Side-chain requirements of a minibinder for a Burkholderiales lipoprotein

The surface that the binder covers on its target, a Burkholderiales lipoprotein with a Yx(FWY)xxD motif, consists mostly of loops beside a short helical stretch. It is rich in glycine and alanine, with tyrosines and charged residues among them. The binder has 86 residues and presents two helices to this surface.

Target sequence: MKQSTFAAAFALSFFAAVAAQAQPVMRDGVLADAAGRTLYTFDKDAPGKSNCTGGCLAAWPAYIAKADAAATGEFGLIADTRQWTMNGKPLYYYGGDAKPGDRSGDGQGGVWHAVTSRPVANARPTAKPGGPNPDY

Starting binder sequence: DKELIRMIEEMIEELNRMFKILFKELMRLERELEEAEKKAKNGDKAAKREARALTKKIKKIISMMIAIFEAKQVLFEMLHELKQAQ

All structures and binding outcomes described here are computed, and none is measured. Each round introduces substitutions into the working design, the best binder so far, and they are kept only if the variant is predicted to bind better.

1. Judged against the starting binder, the N16W/K72Q variant's predicted hold on the target is far looser. Originally, binder N16 in the first helix hydrogen-bonds to the backbone of target A98, and binder K72 in the second to the backbone of target G95 and D97. The variant cannot be placed reliably, so its contacts are unknown. Tryptophan may crowd the loop, or neutral glutamine may suit its backbone less well than lysine.

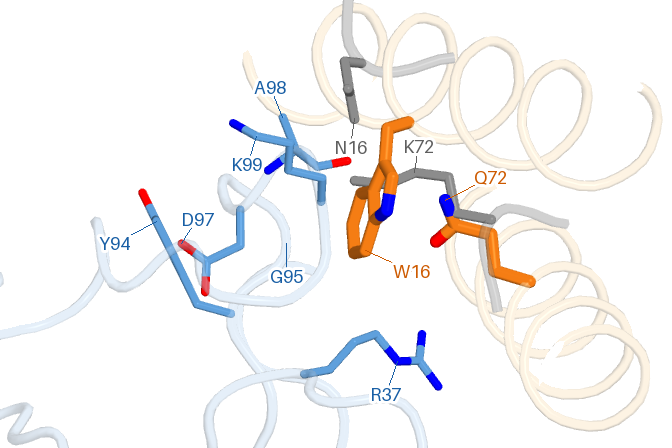
Binder substitutions N16W and K72Q near target G95, D97 and A98, with old side chains gray, new ones orange and target residues blue. Dashes in these pictures mark polar contacts in a single prediction; the text counts only contacts that most of the models share.

2. The L26I/R31E variant's predicted affinity, compared with that of the working design, is much lower. Binder L26 grazes target G55 and Y136, whereas isoleucine grazes only G55. Binder position 31 has no lasting contact with either charge. Such small differences do not explain the size of the loss.

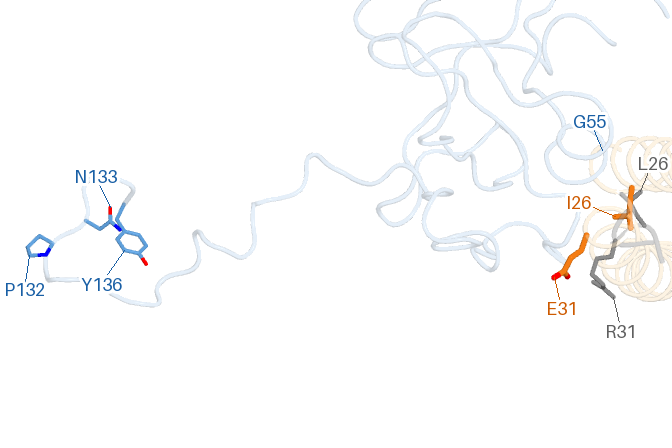
Binder substitutions L26I and R31E, with target G55, P132 and Y136.

3. Introduced into the working design, N16E and L26E produce a large loss in predicted binding. No dependable pose emerges to compare with the original, in which binder N16 meets target A98 and binder L26 brushes target G55. Glutamate cannot donate a hydrogen bond as asparagine does, and either new charge could be costly to bury against these uncharged residues.

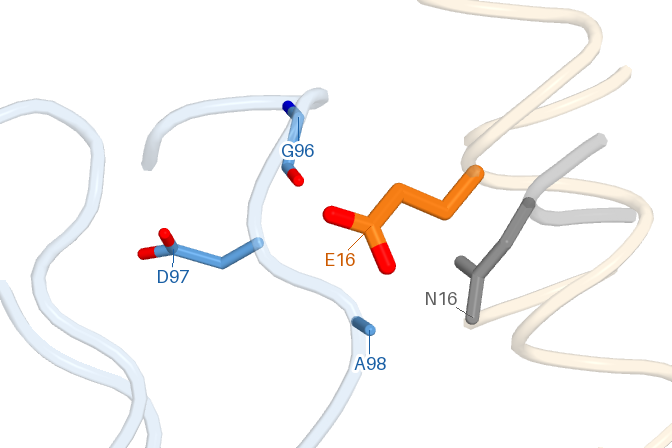
Binder substitution N16E beside target G96, D97 and A98.

4. With F69M and F76V, the modelled hold is far looser than the working design's. Both positions lie in the second helix. Binder F69 rests against target R37, P61 and Y93, while methionine reaches P61 and G95. Binder F76 spans target R37, K99 and P100, but valine retains only R37. The binder shifts, and its F23 and E30 lose target Y136. The broad rings probably supply coverage that these replacements cannot.

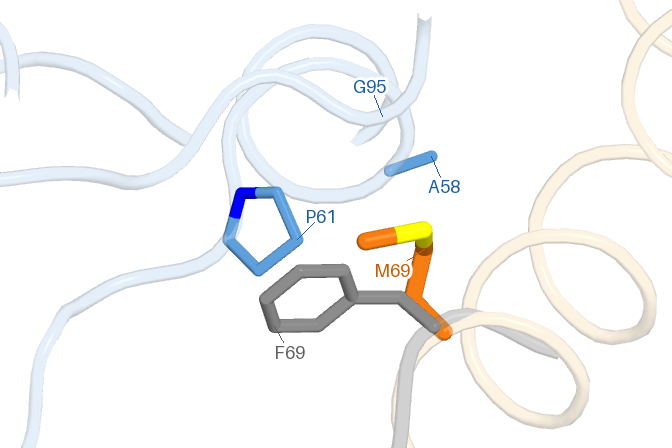
Binder substitution F69M, with target A58, P61 and G95.

5. The F69M/E77M variant's expected affinity falls far below that of the working design. Binder M69 again trades target R37 and Y93 for G95. At binder position 77, a hydrogen bond to target Q21 gives way to nonpolar contact with target A35. Binder M78 gains target F15, but binder F19 loses target G96 and binder F23 loses target Y136. The new contacts apparently do not replace the old.

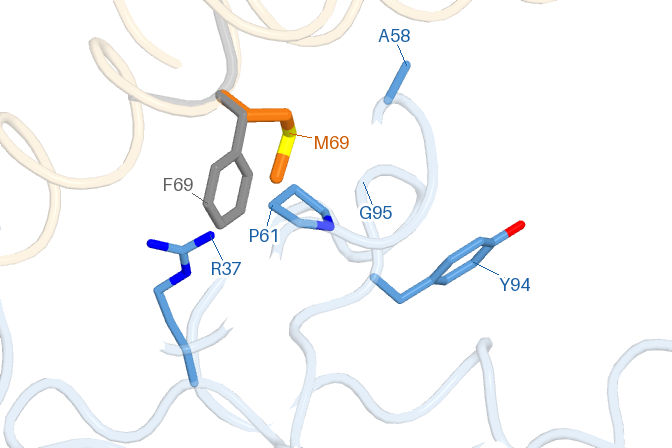
Binder substitution F69M among target R37, P61, Y94 and G95.

6. Together, E14T and Q73T produce a gain in predicted binding, and both enter the working design. Binder position 14, in the first helix, has no persistent target contact before or after. In the second helix, binder Q73 only skims target A19, Q21, R37 and Y93, whereas threonine hydrogen-bonds to R37. A short hydroxyl side chain that accepts a bond from arginine is a plausible source of the gain, although E14T may contribute indirectly.

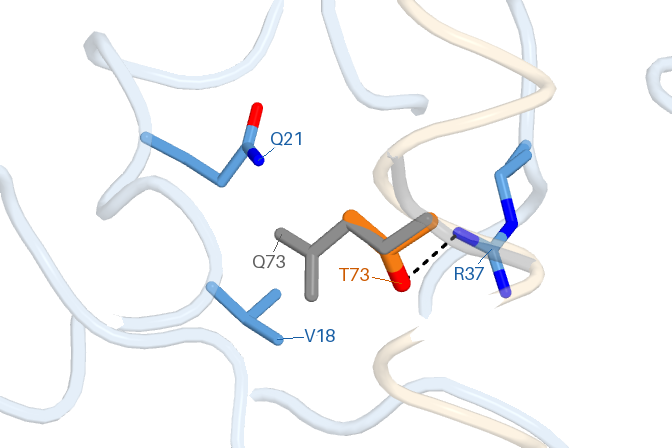
Binder substitution Q73T, with target V18, Q21 and R37.

7. Judged against the new working design, the E70M/T73Q variant's computed hold is looser. Binder position 70 goes from no regular contact to a faint one with target F15. The restored glutamine at binder position 73 hydrogen-bonds to target D33 and Y93 as well as R37, so a richer bond network does not ensure a better prediction. Immobilizing a flexible glutamine may be costly, but E70M could also be responsible.

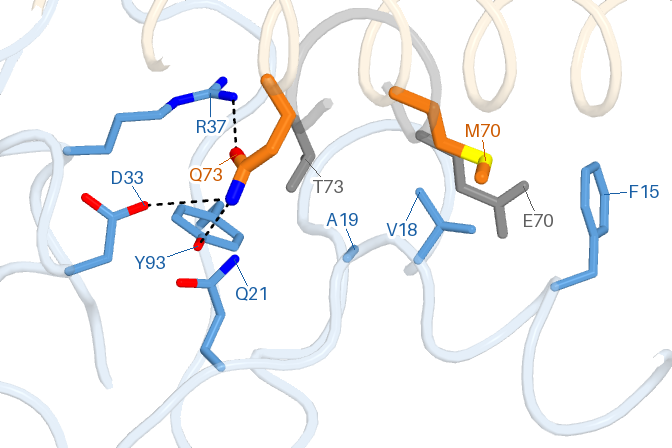
Binder substitutions T73Q and E70M, with target F15, D33, R37 and Y93.

8. For F23Q with M65F, predicted affinity is much lower than for the working design. Binder F23, in the first helix, lies against target A59, Y94 and Y136. Glutamine hydrogen-bonds to Y94 and touches target P132, but gives up the ring's packing, and binder E30 loses its bond to target Y136. Binder position 65 contacts target A58 with either side chain, so the added ring finds no new partner.

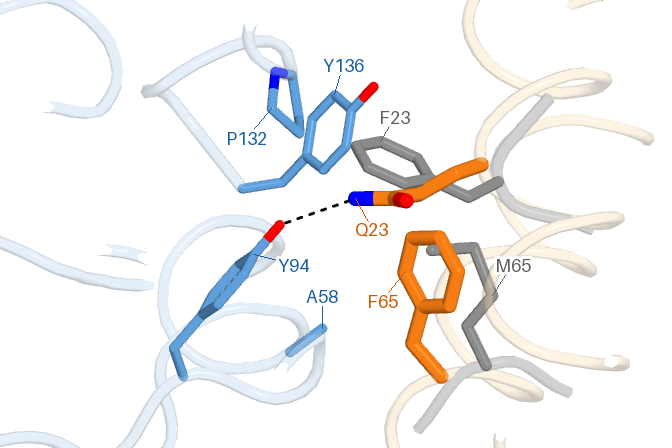
Binder substitutions F23Q and M65F, with target A58, Y94, P132 and Y136.

9. Introducing N16A and F23H produces a gain in modelled binding, and both are carried forward. Binder A16 forfeits the backbone hydrogen bond but still sits against target A98. Binder H23 loses target Y136, keeps the packing with target A59 and Y94, and adds a hydrogen bond to Y94. Although binder I62 loses target G54, the first helix engages more widely: its I12 meets target A98, its F19 meets target A59, and its E13 forms a salt bridge with target K99. Alanine may let the helix settle while histidine combines a ring with a polar group, but their contributions cannot be separated.

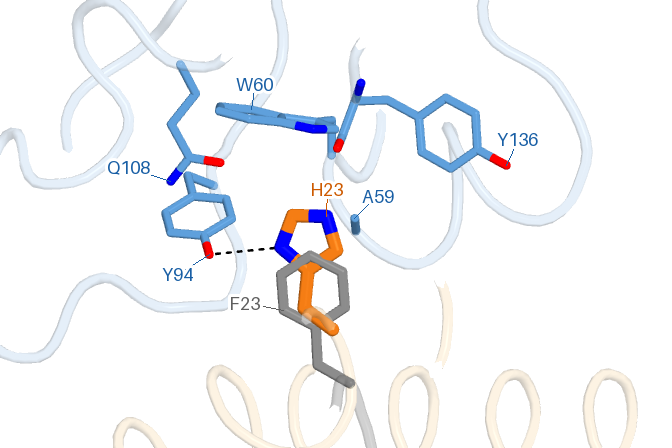
Binder substitution F23H, with target A59, W60, Y94 and Y136.

10. Against this updated working design, the F19Y/I66V variant's predicted hold is looser. Binder F19 covers target A59, G95 and G96. Tyrosine keeps these contacts and hydrogen-bonds to the backbone of target A58 and A59, while binder H80 gains a backbone bond to target A34. Binder position 66 loses only a marginal contact with target A58. The contacts offer no clear explanation, though burying a hydroxyl may cost more than its bonds repay.

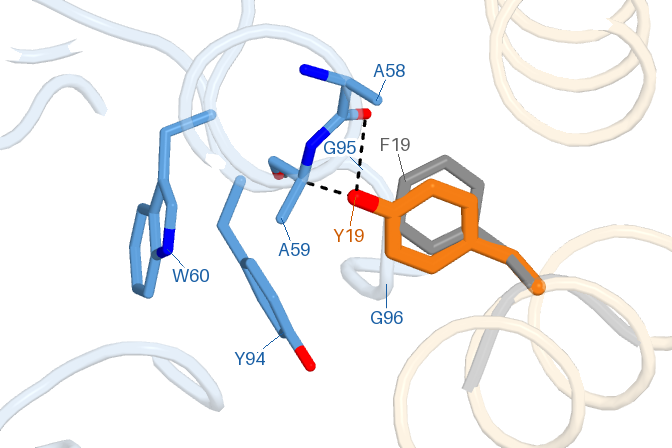
Binder substitution F19Y, with target A58, A59, G95 and G96.

11. The F19T/T73W variant's computed affinity is lower than the working design's. Binder T19 still touches target G95 and G96 but misses A59. Binder W73 lies against target R37 and Y93 without threonine's hydrogen bond. New contacts appear, including a salt bridge from binder E77 to target R37, while binder F76 loses target A98 and binder H80 loses target A35. Reduced coverage at position 19 and the missing bond are both plausible causes.

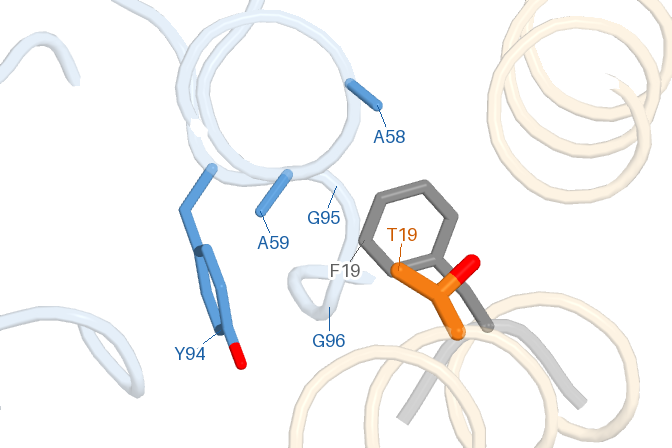
Binder substitution F19T, with target A59, G95 and G96.

12. Placed in the working design, K72L and F76A produce a loss in predicted binding. Leucine at binder position 72 cannot donate lysine's hydrogen bonds to the backbone of target G95 and D97, and merely brushes the loop. Alanine at binder position 76 keeps target R37 but relinquishes A98, K99 and P100. Both substitutions thus withdraw contacts from the same target loop, which likely explains the loss.

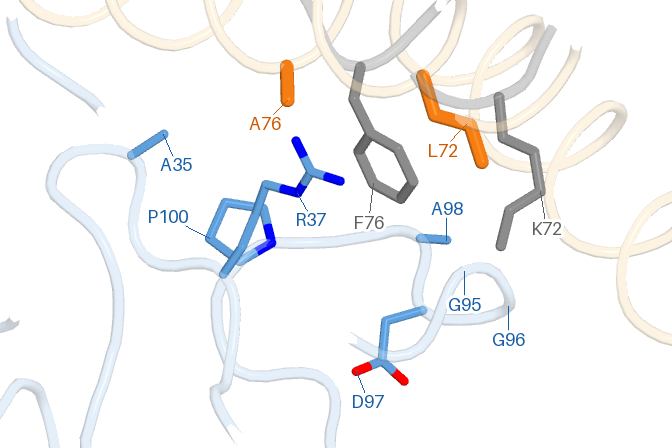
Binder substitutions F76A and K72L, with target R37, G95, D97, A98 and P100.

13. Relative to the working design, the F19Y/K20R variant's expected hold is looser. Binder Y19 again bonds to the backbone of target A58 and A59, but here loses G96. Binder R20 keeps lysine's contact with target G96 and adds a hydrogen bond to its backbone. The extra bonds bring no net benefit, perhaps because the tyrosine seats less well than phenylalanine.

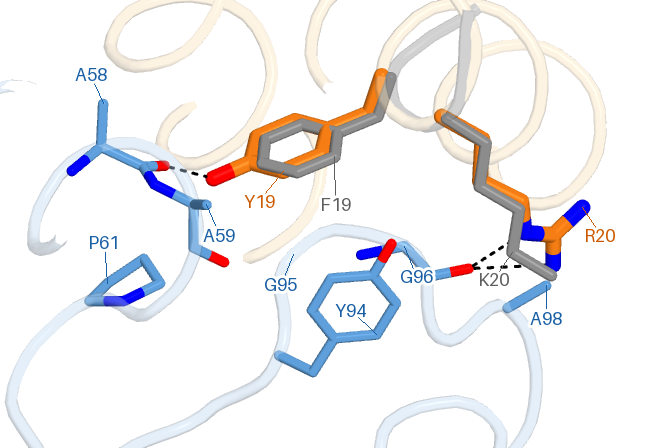
Binder substitutions F19Y and K20R, with target A58, A59, G95 and G96.

14. With I12Y and F69M, modelled affinity is lower than that of the working design. Binder position 12 contacts target A98 either way. Binder F69 now covers target P61, Y93 and G95, of which methionine keeps only G95. The pose moves, and binder H23 and F76 gain target W60 and A35, respectively. However, the links from binder E13 to target K99, binder I62 to target A58 and binder T73 to target R37 break, suggesting that the ring at 69 helps position the binder.

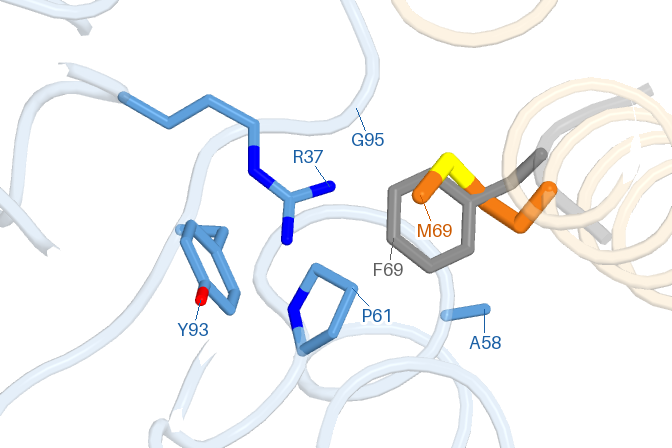
Binder substitution F69M, with target R37, P61, Y93 and G95.

15. Adding H23V and F76I to the working design produces a loss in computed binding. Binder V23 scarcely reaches target A59 and loses both the packing and the hydrogen bond with target Y94. Binder I76, like valine and alanine before it, retains only target R37. Branched aliphatic side chains appear to lack the reach of the rings they replace.

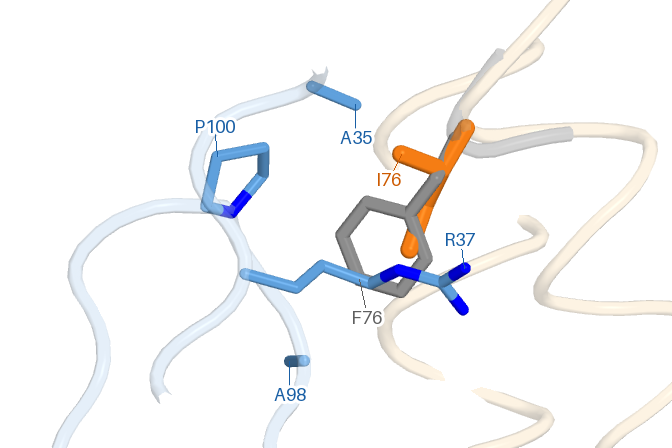
Binder substitution F76I, with target R37, A98 and P100.

16. Judged against the working design, the E13A/F19Y variant's predicted hold is looser. Binder A13 gives up the salt bridge with target K99 and only grazes target A98. Binder Y19 bonds to the backbone of target A58 and again loses G96. The missing charge pair may matter, but tyrosine has also accompanied losses with that glutamate in place.

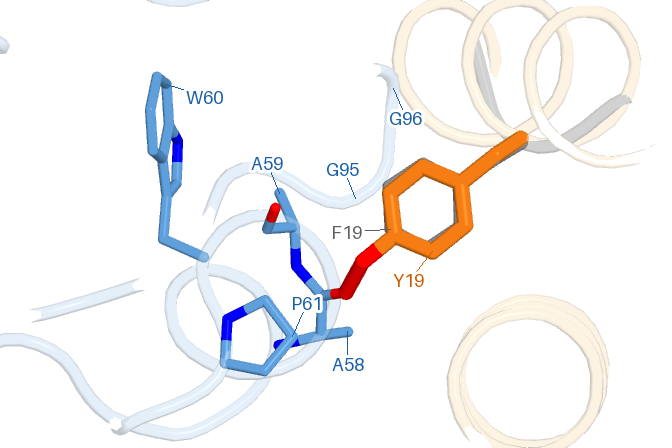
Binder substitution F19Y, with target A58, A59, G95 and G96.

17. The K20D/F69M variant's predicted affinity is far lower than the working design's. Binder D20 loses lysine's contact with target G96 and only skims target Y94. Binder M69 keeps target P61 and G95 but loses Y93, and binder T73 no longer nestles against target R37. New contacts from binder F19 to target Y94 and binder I66 to target A58 do not compensate. A short acid may suit this loop poorly, adding to the cost of removing the ring.

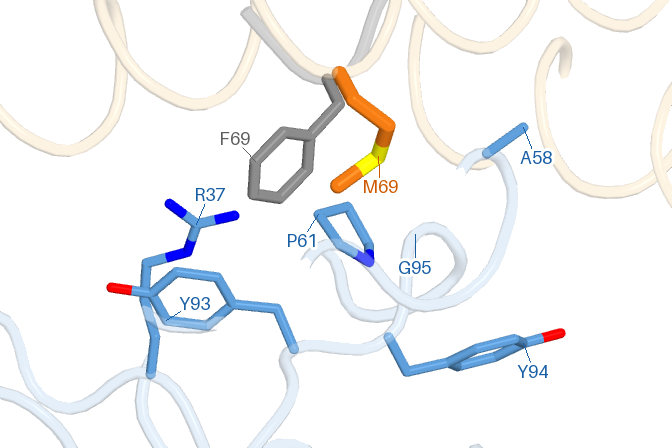
Binder substitution F69M, with target R37, P61, Y93 and G95.

The best design is that of round 9, carrying E14T, N16A, F23H and Q73T. Its interface is modelled with confidence, and it is predicted to bind far better than the starting binder.

Final binder sequence: DKELIRMIEEMIETLARMFKILHKELMRLERELEEAEKKAKNGDKAAKREARALTKKIKKIISMMIAIFEAKTVLFEMLHELKQAQ

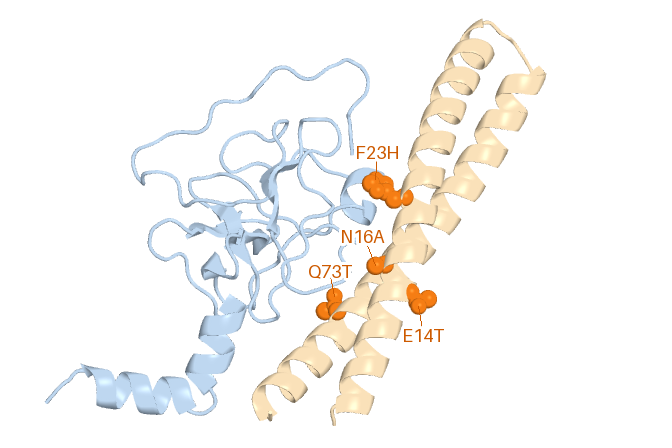
The final complex, with the target pale blue, the binder pale orange and the side chains that differ from the start as orange spheres.

The predictions favor a binder that lays rings across this surface and anchors them with a few polar contacts, although the paired substitutions make each positional preference an inference. In the first helix, they favor F19 over target A59, G95 and G96, and H23 packing and hydrogen-bonding at target Y94. A small residue suits binder position 16 beside target A98, flanked by binder E13 pairing with target K99 and binder K20 lying along target G96.

In the second helix, they favor F69 against target P61, Y93 and G95, and F76 bridging target R37 and the A98 to P100 loop. Binder K72 supplies hydrogen bonds to the target backbone, and binder T73 a compact partner for target R37. Nonpolar binder residues L26, I62 and M65 cover the target's helical G55, A58 and A59.

The predictions argue against aliphatic replacements for the binder's rings at 23, 69 and 76, tyrosine or threonine at 19, tryptophan at 16 or 73, and acids at 16, 20 or 26. They also give no support to adding hydrogen bonds for their own sake, since several variants gain bonds and are still predicted to bind less well.